Side chain swaps in a nanobody against a bacterial nuclease

The target is a nuclease from Pseudomonadota.

Target sequence: MRLVIFLLTLSALGQSAFAETVITGDQFRVVDGDTVHIGSHKIRLIGIDAPERHQQCRNDENIRWDCGRVATDMLAGMLESADGGIRCVITGRDKYQRLLGTCYANMGDGGSVEGGIDVQKALIRSGFAVAEYADQYIPDEEAARKAERGIWSGCFTRPKKWRRKHRDCD

Starting nanobody, numbered sequentially along the chain: QVQLQESGGGLVQPGGSLRLSCAASGFTFSNYFMSWVRQAPGEGREWVSSIFPDGDFKYYADSVKGRFTIARDNVKNTLYLLMDSLKSDDTAVYYCARSGPGYTPSSWGQGTQVTVSS

In silico complex, binder last:
């Protein structure tokens, strides 16, 4: 929903052009580690790339684990824990007509994180997505990698390469 | 060596409360997803709760939602489980676990017994 407001009376009614679309809701379906549906809206989480839903990774003991399914479950768990609701800021559409957005989880526990916790940032910092297509989450990826969290605990194929059928760890 | 030491278990009446603690050493605690897992007599291990390395997200099994609270102190390297409104079904040995990839526990403590007597 777009918001268009303009001021008419004293500058107290200052006008901000609303170029930003915000989607909110508590009824959602997580499709994979970087895609969520809120109501009828299909939202691709920008700036990240999660393991493909059927992708496997290896842990620090070289044992395979279903990192795609786990990344999906992690996103779902984060959104389900948002007792104060979910807010996604939409900045575009892709060629498949998905909304491109950044989602925020309001935990509702009296926390003072203004605007909610950045879900993309949390996914990357926990090691369940890689930074891709933008620079904003590269430091968060580096933190997860250095801490060997999640997919960084062992060998994995970056999701973009995996989609092209490269299997670096098989 | 990874060391996890649980404490705070005991005998409690239904409706009572307990606070479990887990002292961690031998690894950089703040880098790991941490979990509580429990095992009732004659049963397999049941996941109870997990908390992200930064403490930003907490997550619970349906059987304990609204009654249990997980917390961590990354300065003291300690994991906590605050258990309220305890039921006889909560009787189990409770284990602190350092989670490996995919929230799969990779290291375990010795456990602490919680007994809820009816």
């Amino acid at each position: 929903m777009r918001l268009v407001i303009f001021l008419l009376t004293l500058s107290a009614l200052g006008q901000s052009a609303f170029a930003e679309t915000v989607i909110t809701g508590d009824q959602f379906r997580v499709v994979d580690g970087d895609t969520v549906h809120i109501g009828s809206h299909k939202i691709r989480l920008i700036g990240i790339d999660a393991p493909e839903r059927h992708q496997q990774c290896r842990n620090d003991e070289n044992i395979r684990w279903d990192c795609g399914r786990v990344a999906t479950d992690m996103l779902a768990g984060m959104l389900e824990s948002a007792d104060g609701g979910i807010r996604c800021v939409i900045t575009g559409r892709d060629k498949y007509q998905r909304l491109l957005g950044t989602c925020y989880a309001n935990m509702g526990d009296g926390g003072s994180v203004e605007g909610g916790i950045d879900v993309q940032k949390a996914l990357i910092r926990s090691g369940f997505a890689v930074a891709e297509y933008a620079d904003q989450y590269i430091p968060d990826e580096e933190a997860a990698r250095k801490a060997e969290r999640g997919i960084w605990s062992g060998c994995f194929t970056r999701p973009k390469k995996w989609r092209r059928k490269h299997r670096d760890c098989d | 060596q990874v060391q996890l030491q649980e404490s705070g278990g005991g005998l409690v009446q239904p409706g009572g409360s307990l606070r479990l603690s887990c002292a961690a050493s031998g690894f950089t605690f703040s880098n790991y997803f941490m979990s509580w897992v429990r095992q009732a007599p004659g049963e397999g291990r049941e996941w109870v709760s997990s908390i992200f390395p930064d403490g930003d997200f907490k997550y619970y099994a349906d059987s304990v939602k609204g009654r249990f609270t997980i917390a961590r102190d990354n300065v003291k390297n300690t994991l906590y489980l605050l258990m309220d409104s305890l039921k006889s079904d909560d009787t189990a040995v409770y284990y602190c676990a350092r989670s490996g990839p995919g929230y799969t526990p990779s290291s375990w403590g010795q456990g602490t017994q919680v007994t809820v007597s009816s």

Every structure and outcome here is computed, and none comes from an assay.

With N to S at position 31 and Y to H at position 103, the predicted complex is looser than with the starting design. Originally, N31 in CDR1 rests against target A147 and Y103 in CDR3 against target M74. Both replacements are smaller and may cover less surface, but the variant cannot be placed reliably, so neither swap can be singled out.

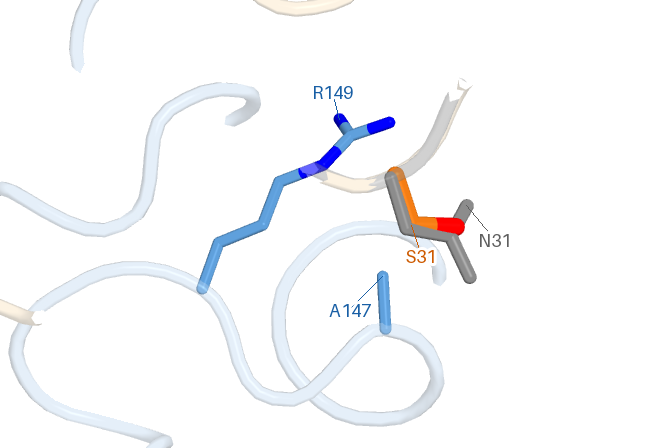
N to S at 31, laid onto the earlier pose near target A147 and R149, with the old side chain gray, the new one orange and target residues blue. These views use one predicted model apiece and draw its polar contacts as dashes; the discussion ignores those that don't recur across predictions.

Next come D to E at position 56 and G to P at position 102, and predicted binding worsens. The binder's D56 lies against target I117, while G102 grazes target W65 and V70. Glutamate adds length and proline restricts the backbone, but with no dependable pose it is unclear which matters.

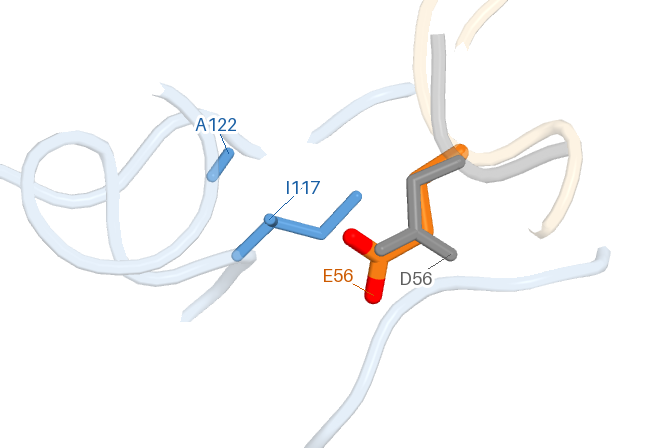
D to E at 56, with target I117 and A122.

For G to I at position 102 alone, the computed verdict is an impaired binder. The glycine's faint contact with target W65 and V70 gives way to an uncertain pose. A branched side chain may not suit CDR3 as it stands, and the starting design remains the running best.

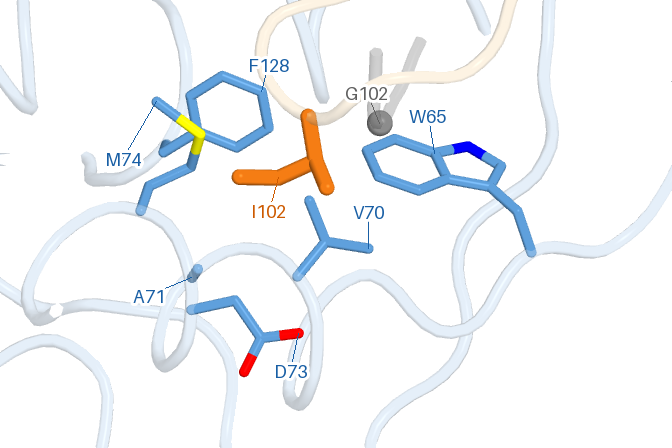
G to I at 102, laid onto the earlier pose near target W65, V70, D73 and M74.

The design with Y to H at position 32, P to F at position 53 and T to V at position 104 shows better predicted binding. In CDR2, P53 reaches only target R149, whereas F53 lies against R125, S126 and R149. An aromatic face suits flat arginine groups, which may outweigh the lost backbone hydrogen bond from binder S30 to target R149. Positions 32 and 104 make no consistent contact before or after, though they could contribute indirectly. All three swaps carry forward.

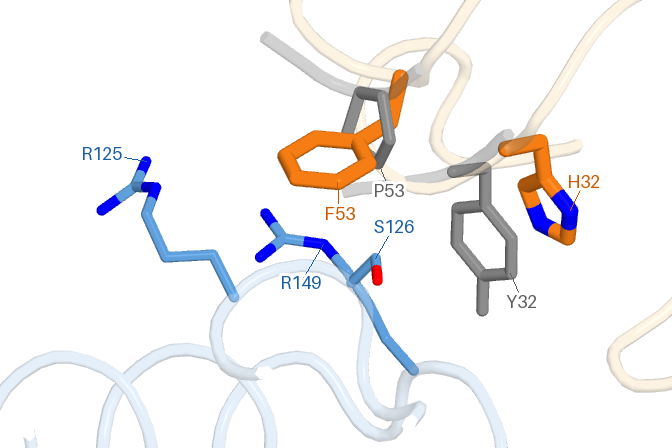
P to F at 53 and Y to H at 32, with target R125, S126 and R149.

With N to D at position 31, the complex is predicted to be tighter than with the running best. D31 keeps the contact with target A147 and adds both a backbone hydrogen bond and a salt bridge to target R149. Aspartate is about the size of asparagine, so the gain plausibly comes from setting a negative charge beside the arginine. This swap is kept.

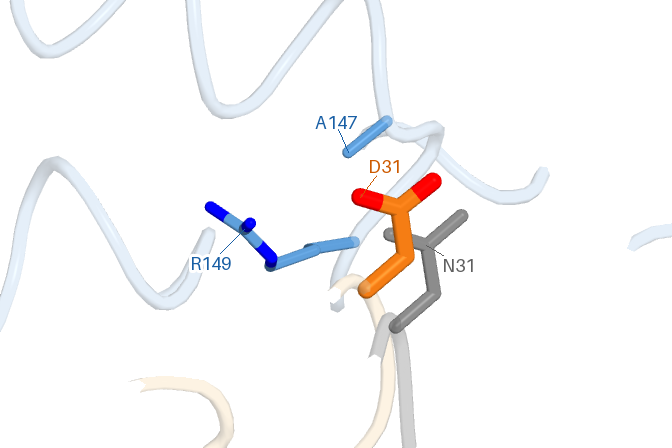
N to D at 31, with target A147 and R149.

Now take D to K at position 54, Y to L at position 59 and P to F at position 101: predicted binding worsens sharply. D54 has a salt bridge with target R125, while the like-charged lysine finds no steady partner. The pose shifts, with L59 meeting target M74 and G77 instead of G77 and S81, and F101 meeting target V70 and M74 instead of W65. Binder K65 gains a salt bridge to target E80, but D31 loses its bridge to target R149. Losing both arginine pairings is a likely cost.

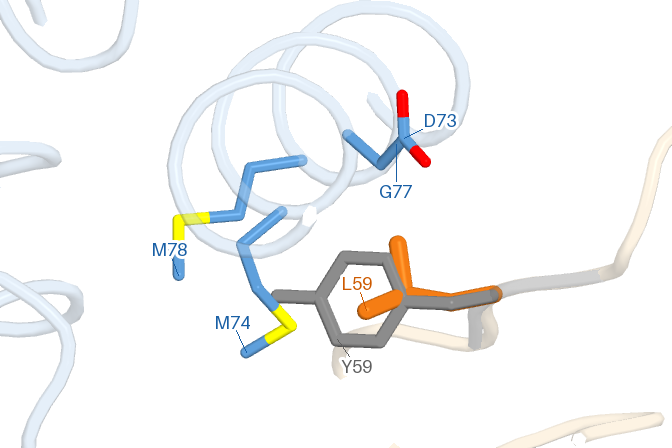
Y to L at 59, with the old binder laid onto the new pose near target M74, G77 and M78.

For D to Y at position 31, F to W at position 57 and P to I at position 101, the computed verdict is a severely impaired binder. No trustworthy pose emerges. Tyrosine removes the charge that pairs with target R149, and tryptophan may crowd the hydrophobic patch where F57 sits, formed by target M78, A105, M107, I117 and A122. The proline against target W65 is gone too.

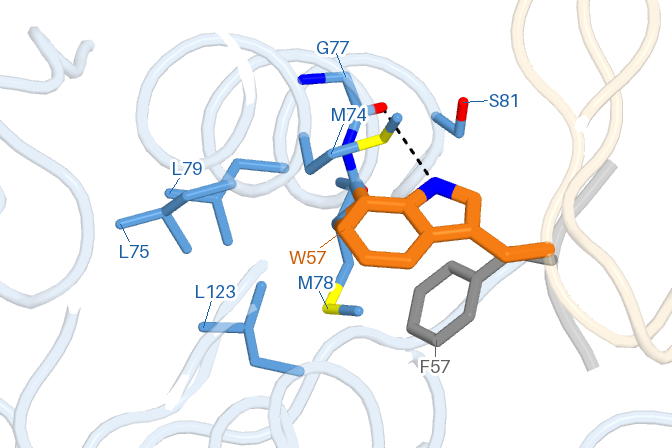
F to W at 57, with target M74, G77, M78 and S81.

The design with F to L at position 53, Y to G at position 103 and V to L at position 104 shows much poorer predicted binding. It gives up two aromatic rings, one against target R125, S126 and R149 and one against target M74. That could explain the drop, but its placement is too uncertain to tell.

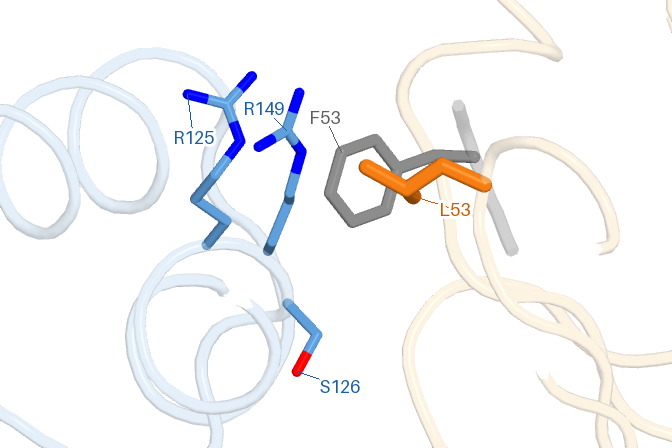
F to L at 53, with target R125, S126 and R149.

With F to T at position 52 and G to I at position 100, the modelled complex is tighter. F52 contacts target M74, M78 and S126, whereas T52 only brushes M74 and S126. I100 reaches target W65 and F128, where glycine offers nothing steady. The pose shifts: binder Y59 gains a hydrogen bond to the backbone of target M74, P101 moves from target W65 to M74, and Y103 picks up W65. New hydrophobic contact from CDR3 may more than repay the lost ring. This becomes the running best.

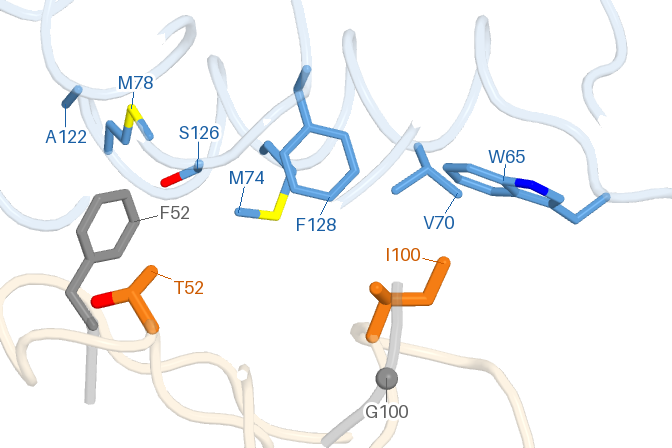
F to T at 52 and G to I at 100, with target W65, M74, M78, S126 and F128.

Next come H to Y at position 32, F to M at position 33 and Y to G at position 103, and predicted binding worsens greatly. In the running best, Y103 lies against target W65 and V70 and hydrogen bonds to the backbone of target D66. Glycine does none of this. M33 keeps target M74 but loses the ring's contacts with S126 and F128, and Y32 has no lasting contact. Removing Y103 looks costly, although it is not tested alone.

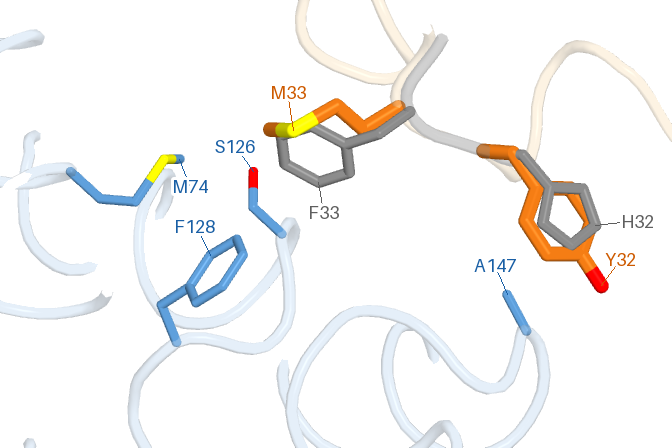
F to M at 33 and H to Y at 32, with target M74, S126, F128 and A147.

For D to H at position 31, F to M at position 53 and Y to F at position 103, the predicted verdict is a much weaker binder. The swaps remove the acid paired with target R149, the ring against target R125 and R149, and a hydroxyl that may supply the bond to target D66. Without a reliable pose, these remain only candidate causes.

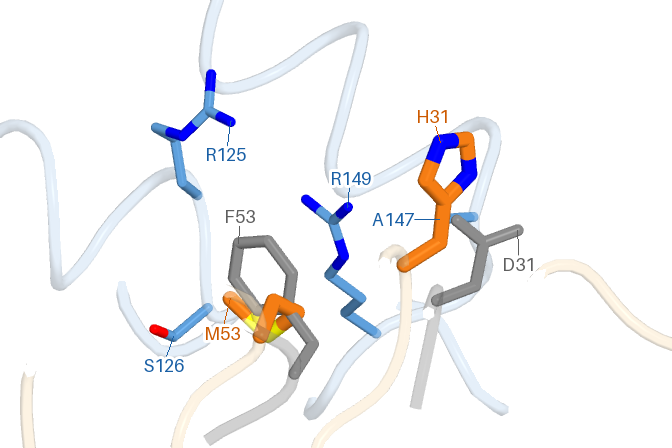
F to M at 53 and D to H at 31, with target R125, S126, A147 and R149.

The design with F to R at position 53 shows poorer predicted binding. The binder adopts a different pose, where R53 contacts target D73, A76 and G77 and forms a salt bridge with D73. A positive charge is probably unwelcome at the old site beside target R125 and R149. A new salt bridge says little when the whole binder has moved.

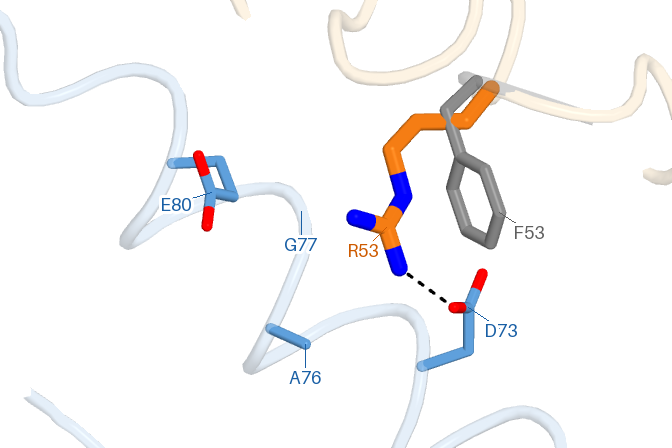
F to R at 53, with the old binder laid onto the new pose near target D73, A76, G77 and E80.

With F to M at position 33, P to G at position 101 and G to I at position 102, the predicted complex is far tighter. M33 retains only target M74, and G101 leaves M74 to skim target V70 and F128. I102 now lies against target D73 and M74. Binder Y103 trades target W65 and D66 for contact and a hydrogen bond with D73, while I100 trades target F128 for S153.

Isoleucine at 102 was unfavorable in the starting design, so context matters. Perhaps the neighboring glycine, or the earlier shift in pose, lets the loop bring it against the target helix. All three swaps carry forward and share the credit.

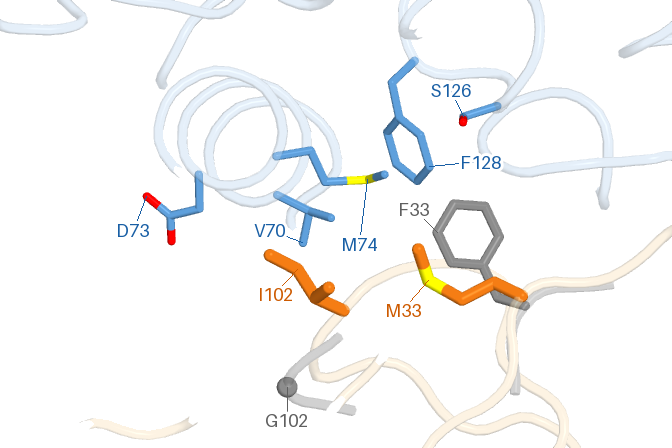
F to M at 33 and G to I at 102, with target V70, D73, M74, S126 and F128.

Now take F to V at position 57: predicted binding holds about level. Valine keeps target M78 and M107 but no longer reaches I117 or A122. Binder D54, whose salt bridge to target R125 has lapsed in the running best, regains it, and binder K58 adds a backbone hydrogen bond to target S81. D31 loses its bridge to target R149. These changes may cancel, and the running best keeps F57.

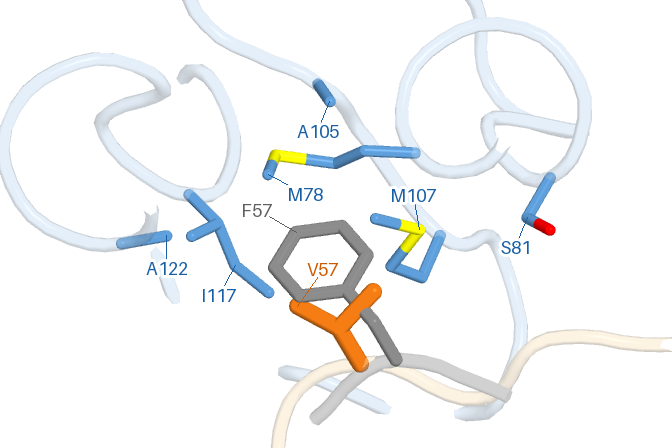
F to V at 57, with target M78, M107, I117 and A122.

For D to S at position 56 and G to D at position 101, the computed verdict is an impaired binder. S56 loses target I117 and only grazes M107. D101 presses against target W65 and V70, and binder V104 loses the contact it now has with W65. Putting a charge on that nonpolar surface is probably costly, though either swap could be responsible.

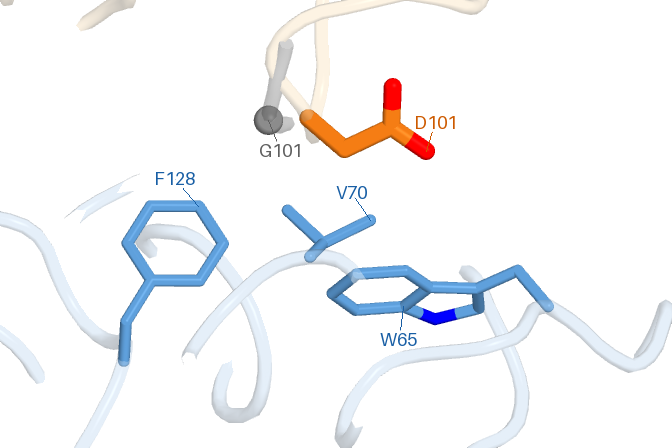
G to D at 101, with target W65, V70 and F128.

The design with F to E at position 53, D to I at position 54 and Y to F at position 59 shows essentially unchanged predicted binding. E53 still contacts target R125 and R149, adding a salt bridge to R125 and a hydrogen bond to S126. I54 leans on target R125, and D56 leaves target I117 to pair with that same arginine. F59 loses the hydrogen bond to target M74 but gains contact with M78. Charge pairing may stand in for the ring at 53. These swaps are not kept.

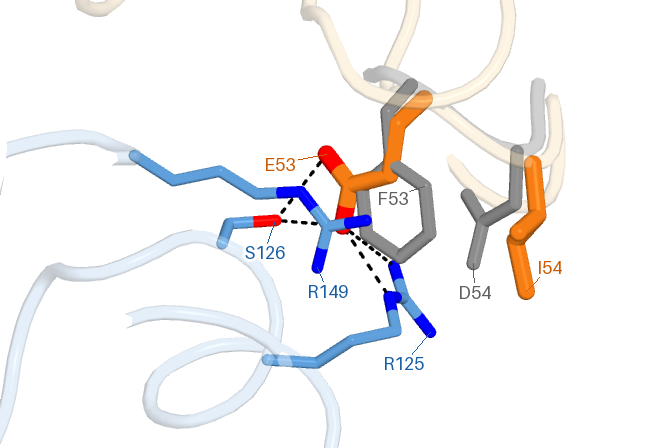
F to E at 53 and D to I at 54, with target R125, S126 and R149.

With G to L at position 101, the modelled complex is far looser. Leucine settles against target W65 and V70, which looks like a good hydrophobic match, yet binder V104 again loses W65. Since aspartate does the same, this version of the loop may need glycine's small size or backbone freedom.

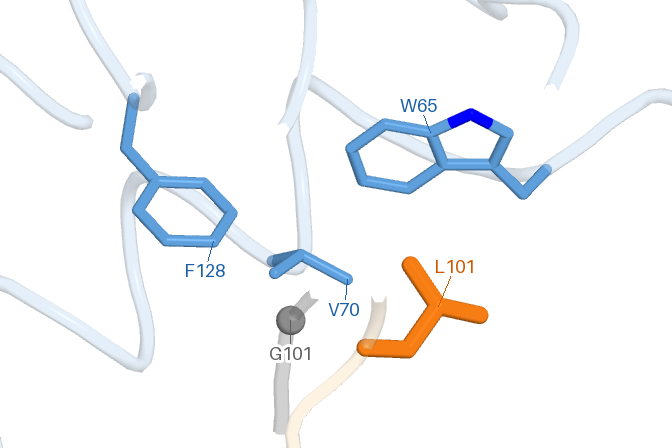
G to L at 101, with target W65, V70 and F128.

Next come F to P at position 53, Y to K at position 103 and V to L at position 104, and predicted binding worsens sharply. P53 keeps target R149 but loses R125. K103 makes no steady contact, even though its charge might seem to suit the tyrosine's partner, target D73. L104 reaches target V70 as well as W65, while I100 loses target S153. The larger leucine apparently cannot offset two missing rings.

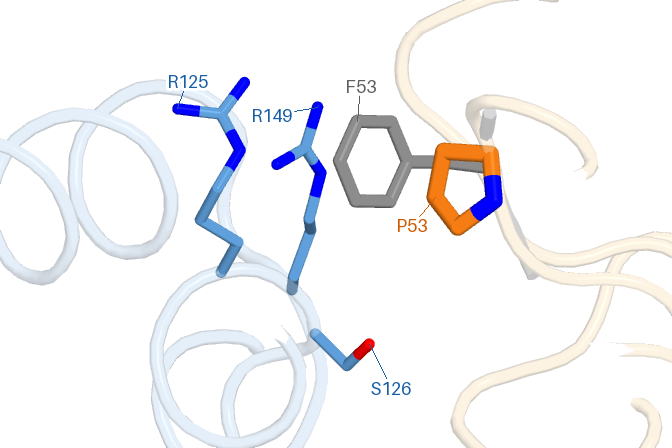
F to P at 53, with target R125, S126 and R149.

The overall best is the design that introduces M33, G101 and I102, on top of D31, H32, T52, F53, I100 and V104. It is predicted to bind far better than the start, with a confidently modelled interface.

Final sequence: QVQLQESGGGLVQPGGSLRLSCAASGFTFSDHMMSWVRQAPGEGREWVSSITFDGDFKYYADSVKGRFTIARDNVKNTLYLLMDSLKSDDTAVYYCARSIGIYVPSSWGQGTQVTVSS

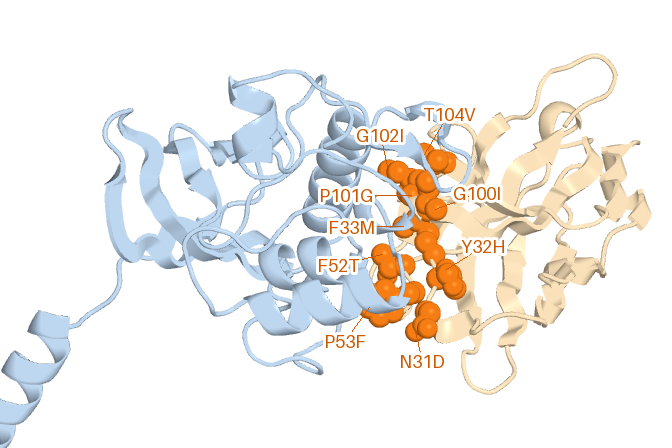
The whole final complex, with the target pale blue, the binder pale orange and side chains that differ from the start as orange spheres.

The predictions favor a binder that meets the target's arginines with acids and an aromatic ring. Aspartate at 31, paired with target R149, is the one gain traced to a single swap. Phenylalanine suits 53, and glutamate there performs comparably alongside other swaps. Designs with a positive charge at 53 or 54 fare worse.

Around target M74 and M78, the predictions favor mostly hydrophobic side chains: methionine at 33, phenylalanine or valine at 57, and an aromatic ring at 59. Binder D56 against target I117 and a salt bridge from framework K65 to target E80 complete this side.

In CDR3, they favor isoleucine at 100 and valine at 104 against target W65, isoleucine at 102 against target D73 and M74, and tyrosine at 103 hydrogen bonded to D73. Every design replacing Y103 fares worse, though always with other swaps present. Once the loop has this arrangement, keep glycine at 101 and avoid bulk or charge there, even when it appears to add contact.